Scientist: The target is a Uma2 family endonuclease from Chloroflexota.

Target sequence: MARETGMAVKVPVLLRDRITEEEFFHLCGEDTKADLINGVMIVETPASYIHERLFQFLFTLLTIYVRRQGLGQVLGSRTAVRLEEGHIYEPDLLFVHREREDIIGDQQVDGAPDLVVEILSASTYYYDTGAKREGYERNGVRELWLLDPYGIEGTQMLVRDEATGRFRAVPFAGGVYRSTVIPDLWLRADWLWPGEGEAHPDAIEVLRELNVL

Starting binder: MSENEFKLLRQMMKGFVDDVLENSDDVNKDIMVIPDDMSNEEFLEKIKEILNEVEEILESEPDDKGSKQLKERAKDFLKFLYENYPELKKEEE

All structures and binding effects here are computed estimates that await experimental testing.

In the first trial, do the binder substitutions E to K at position 5 and E to Y at position 87 weaken binding?

Colleague: Yes, predicted binding is weaker, so the start remains the working design. E5, in helix 1, and E87, in a loop, both lose salt bridges to target R16. The pose shifts, with K5 against target V40 and Y87 making no steady contact. Removing both negative partners of that arginine may be the cost.

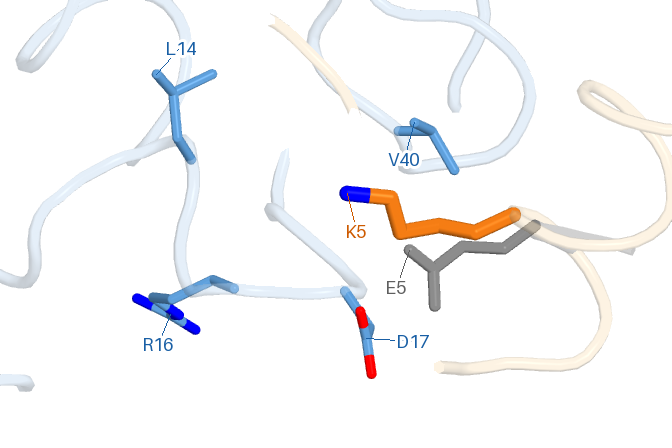
E to K at position 5, with the old side chain gray, the new one orange, and target L14, R16, D17 and V40 blue. Only one of the repeated predictions is pictured each time, with dashes for its possible hydrogen bonds; the discussion ignores those that don't recur across predictions.

Scientist: Do L to S at position 8 and F to P at position 16 strengthen the binder's hold?

Colleague: No, predicted binding gets far weaker, with no reliable pose. These helix 1 residues originally rest on target V40 and Y126, respectively. Serine gives up hydrophobic surface and proline can break a helix, so either could be responsible.

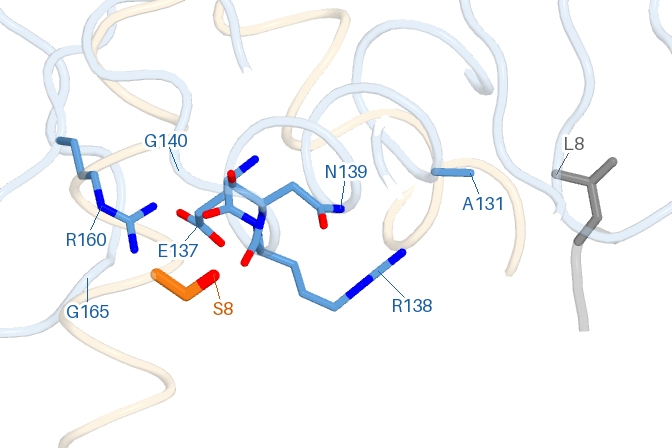
L to S at position 8, overlaid on the earlier pose, with target residues including A131, E137 and R138.

Scientist: Would M to R at position 12 and D to K at position 19 disrupt binding?

Colleague: Yes, severe disruption is predicted, and no convincing complex emerges. In helix 1, M12 lies against target Y126 and Y127, while D19 hydrogen-bonds to Y126. Two long, positive side chains probably suit this aromatic patch poorly.

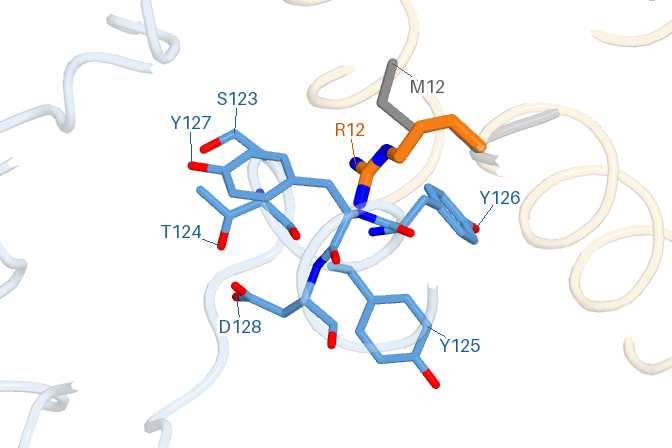
M to R at position 12, overlaid on the earlier pose, with target S123 through D128.

Scientist: What is the expected outcome of N to S at position 4 and D to E at position 76?

Colleague: Binding is likely much improved, and both enter the working design. In helix 1, S4 keeps the hydrogen bond to target N38's backbone but drops the one to its side chain. In helix 3, E76 meets target A122 and S123, as aspartate does. A smaller residue at 4 or longer reach at 76 may fit better, but the contacts don't explain so large a gain.

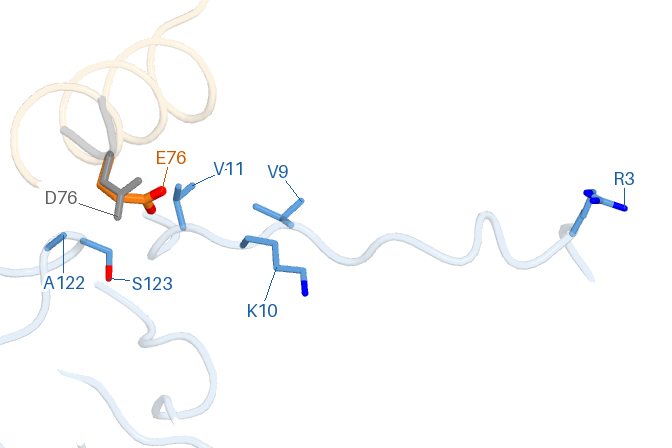
D to E at position 76, with target residues including V9, V11, A122 and S123.

Scientist: After R to S at position 73 and E to V at position 83, does the binder attach better?

Colleague: No, it is predicted to attach far less well. From helix 3, R73 spans target A122, Y125 and Y126, whereas serine only grazes A122. V83 keeps the contact with target V11, so losing arginine's reach seems the likelier cause, though the trial doesn't isolate it.

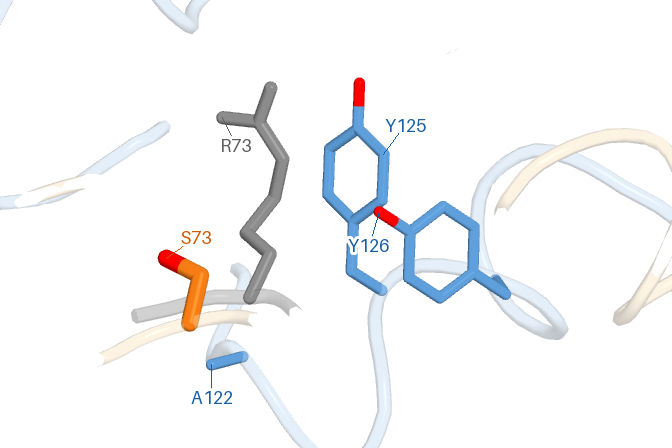
R to S at position 73, with target A122, Y125 and Y126.

Scientist: Do G to L at position 15 and L to F at position 70 weaken binding?

Colleague: No, they strengthen predicted binding, and both join the working design. In helix 1, G15 only brushes target Y126, and leucine extends that light contact to T129 and G130. Position 70, in helix 3, skims target Y126 before and after. Binder F80 gains contact with target I42, while binder L8 leaves target I37. Leucine may steady the helix better than glycine, but neither substitution can take sole credit.

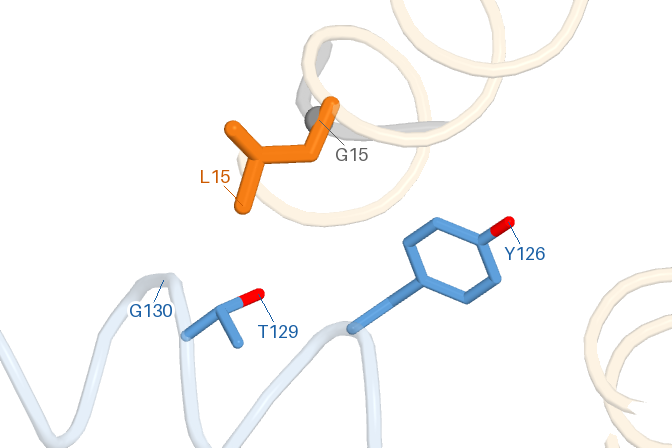
G to L at position 15, with target Y126, T129 and G130.

Scientist: Do Q to E at position 69 and N to Q at position 84 strengthen the hold?

Colleague: No, modelled binding gets far weaker. Both sit in helix 3. Position 69 loses its contact with target Y150. N84 hydrogen-bonds to the target backbone at P12, L14 and R16, but glutamine keeps only the L14 bond, perhaps because it is too long. Both salt bridges to target R16 also disappear.

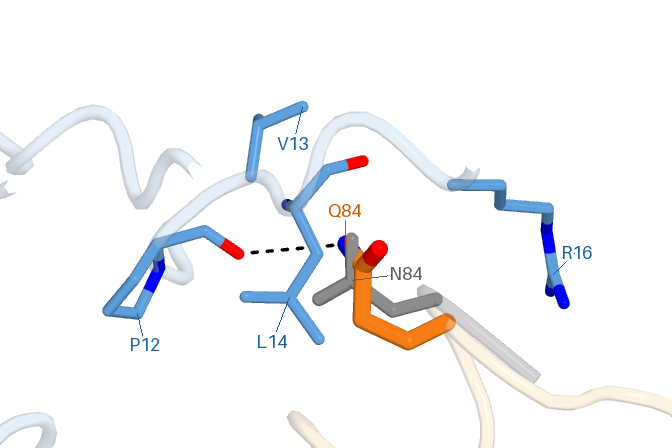
N to Q at position 84, with target P12, V13, L14 and R16.

Scientist: Would D to G at position 26 and I to T at position 31 disrupt binding?

Colleague: No, predicted binding looks undisturbed, probably because neither loop position steadily touches the target before or after. The working design stays as it is.

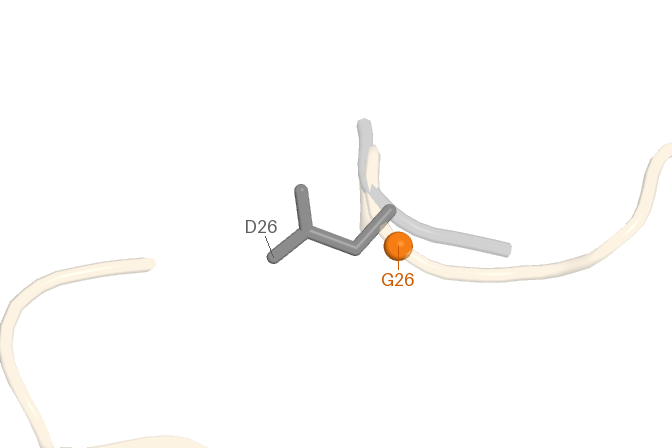
D to G at position 26, with no target residue close enough to draw.

Scientist: What is expected from A to S at position 74 and F to I at position 77?

Colleague: Binding is likely much impaired. In helix 3, position 74 loses a faint contact with target Y126, while I77 still meets that ring. Binder S4 loses a hydrogen bond to target R18, and binder E87 its salt bridge. Serine and beta-branched isoleucine may suit this stretch of helix less well.

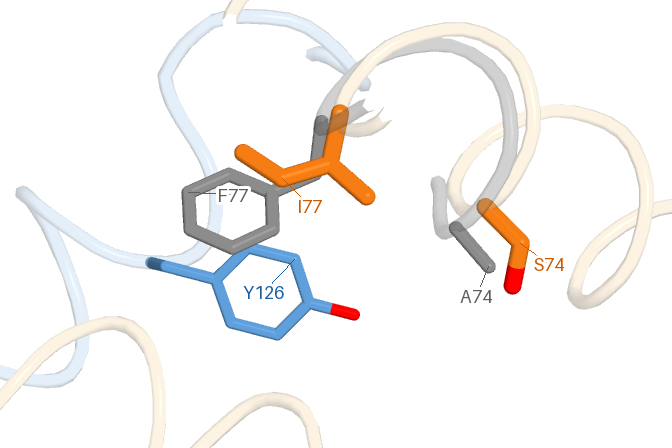
F to I at position 77 and A to S at position 74, with target Y126.

Scientist: After E to D at position 5 and F to M at position 77, is attachment better?

Colleague: No, it is predicted to be poorer. D5 keeps the salt bridge to target R16, and M77 stays against target Y126. Binder L15 settles onto Y126 too, while binder F80 leaves target I42. These contacts offer no clear explanation.

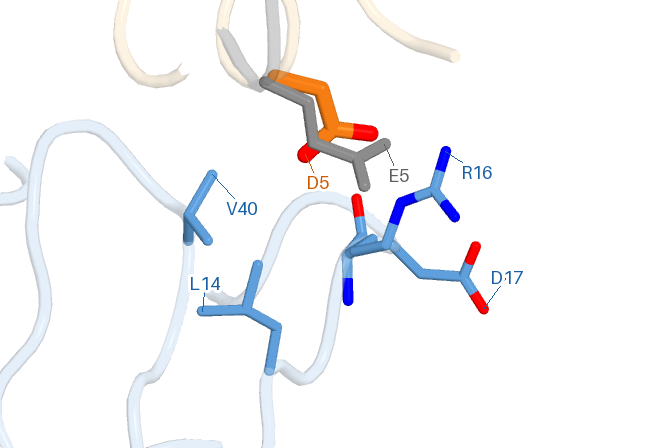
E to D at position 5, with target L14, R16, D17 and V40.

Scientist: Do R to Y at position 73 and Y to F at position 85 weaken binding?

Colleague: Yes, greatly in the prediction, leaving no trustworthy pose. A rigid ring may not follow arginine's path across target A122, Y125 and Y126. However, binder loop residue Y85, which lies against target L14 and R16, also loses its hydroxyl, so the cause is unresolved.

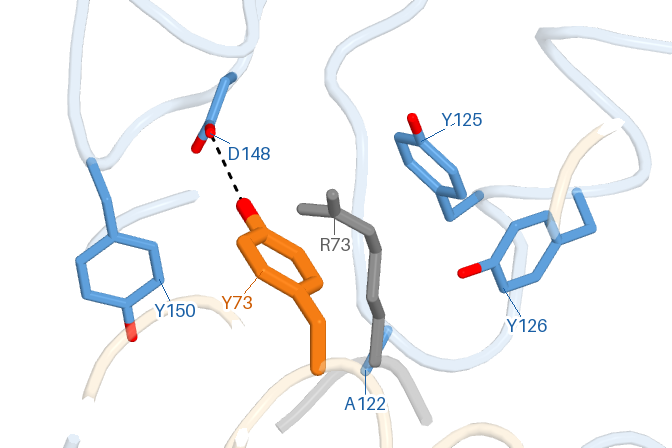
R to Y at position 73, with target A122, Y125, Y126, D148 and Y150.

Scientist: Do E to Y at position 5 and F to G at position 70 strengthen the hold?

Colleague: No, computed binding gets weaker. Y5 trades the salt bridge with target R16 for packing against target L14 and V40, and G70 loses a light touch on target Y126. Binder S2 gains hydrogen bonds to target D17, but binder S4, F80 and Y85 lose contacts. The missing charge or a glycine-loosened helix could be responsible.

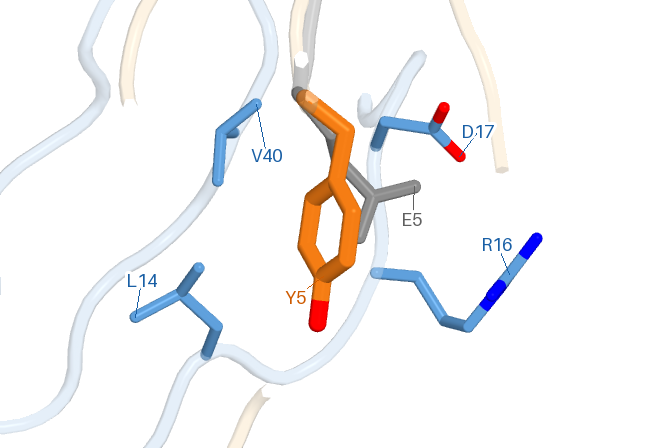
E to Y at position 5, with target L14, R16, D17 and V40.

Scientist: Would K to E at position 7 and F to L at position 77 disrupt binding?

Colleague: No, predicted binding is about the same, and neither is kept. In helix 1, E7 turns a glancing contact with target N38 into a hydrogen bond. L77 still rests on target Y126, suggesting that a ring is not essential there, although the new bond could mask a cost.

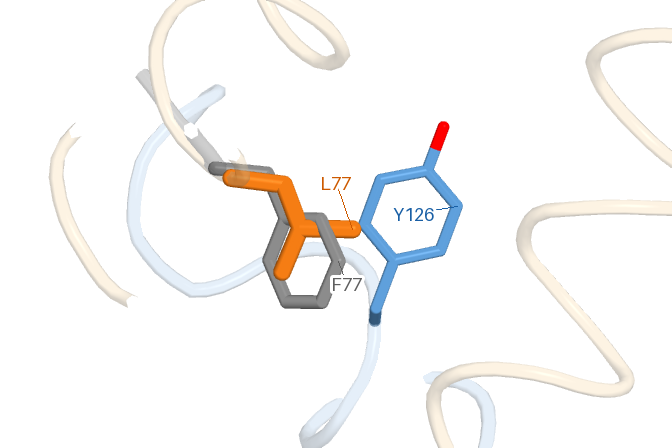
F to L at position 77, with target Y126.

Scientist: What is the expected outcome of S to T at position 4 and F to M at position 80?

Colleague: Binding is likely comparable, so the working design stands. T4 loses the hydrogen bond to target R18 but adds one to target N38's side chain and nestles against N38 and V40. In helix 3, M80 gives up phenylalanine's contacts with target P12 and I42, and binder E87 loses its salt bridge. Gains and losses may cancel.

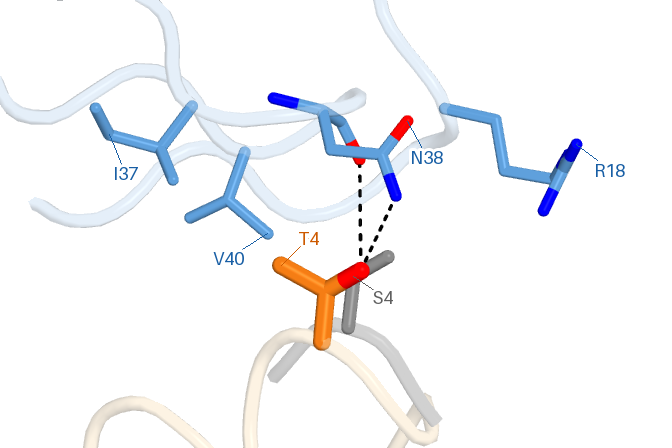
S to T at position 4, with target R18, I37, N38 and V40.

Scientist: After Q to E at position 69 and E to W at position 87, does the binder attach better?

Colleague: No, predicted attachment is far poorer, with no dependable pose. In the working design, Q69 touches target Y150 and E87 pairs with target R16. Both trials containing E69 fare badly, hinting that negative charge is unwelcome there, but neither tests it alone.

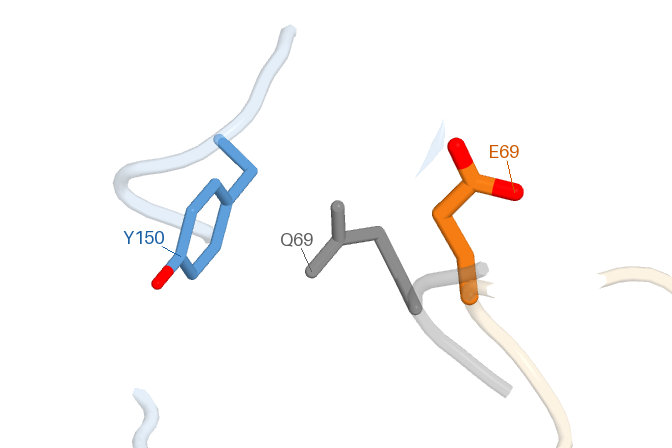
Q to E at position 69, overlaid on the earlier pose, with target Y150.

Scientist: Do D to I at position 19 and F to W at position 77 weaken binding?

Colleague: Yes, predicted binding falls sharply, and the binder cannot be placed with confidence. Both original residues contact target Y126. Isoleucine cannot supply aspartate's hydrogen bond, and tryptophan may crowd the ring.

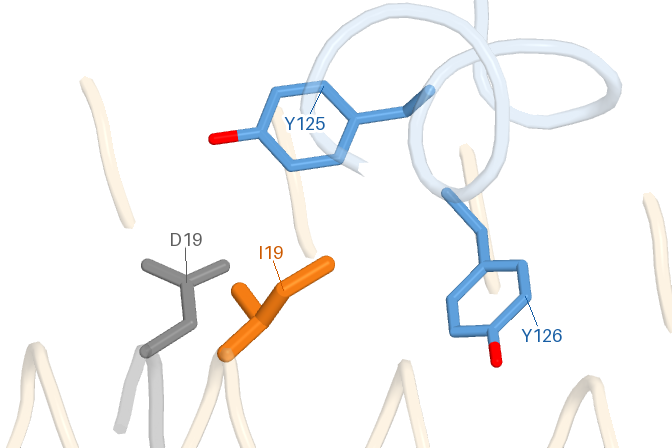
D to I at position 19, with target Y125 and Y126.

Scientist: Which design is best overall?

Colleague: The one carrying N to S at position 4, G to L at position 15, L to F at position 70 and D to E at position 76. It is predicted to bind far better than the start, with a confidently modelled interface.

Final binder: MSESEFKLLRQMMKLFVDDVLENSDDVNKDIMVIPDDMSNEEFLEKIKEILNEVEEILESEPDDKGSKQFKERAKEFLKFLYENYPELKKEEE

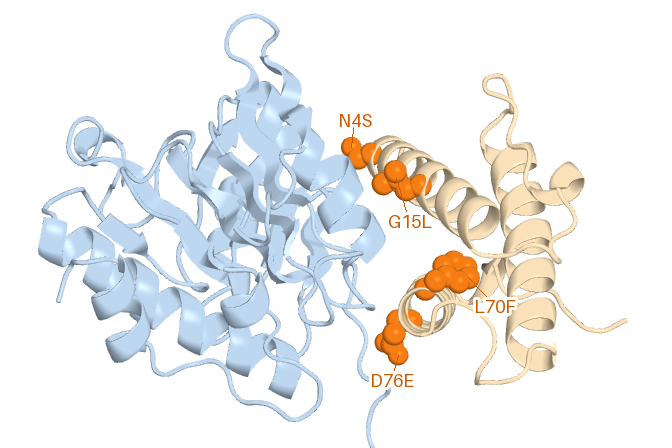
The final complex, with the target pale blue, the binder pale orange and the substituted side chains as orange spheres.

Scientist: What does this target want from a binder?

Colleague: The predictions favor surrounding target Y126 from helices 1 and 3, with hydrophobic M12, F16 and F77, hydrogen-bonding D19 and long, flexible R73. Binder L15 and F70 help as a pair at the edge, and leucine appears tolerable at 77.

Along target P12 to R16, they favor binder N84 for backbone hydrogen bonds, aromatic F80 and Y85 for packing, and acidic E5 and E87 facing the arginine, although the contacts of F80 and E87 are not always needed. They also favor a small polar residue at binder position 4 together with glutamate at 76, and neutral Q69 beside target Y150.

They argue against proline in helix 1, positive charges at binder positions 12 and 19, serine or tyrosine at 73, isoleucine or tryptophan at 77, a longer amide at 84, and removing both acids near target R16. Because every trial pairs two substitutions, each single-position preference remains an inference.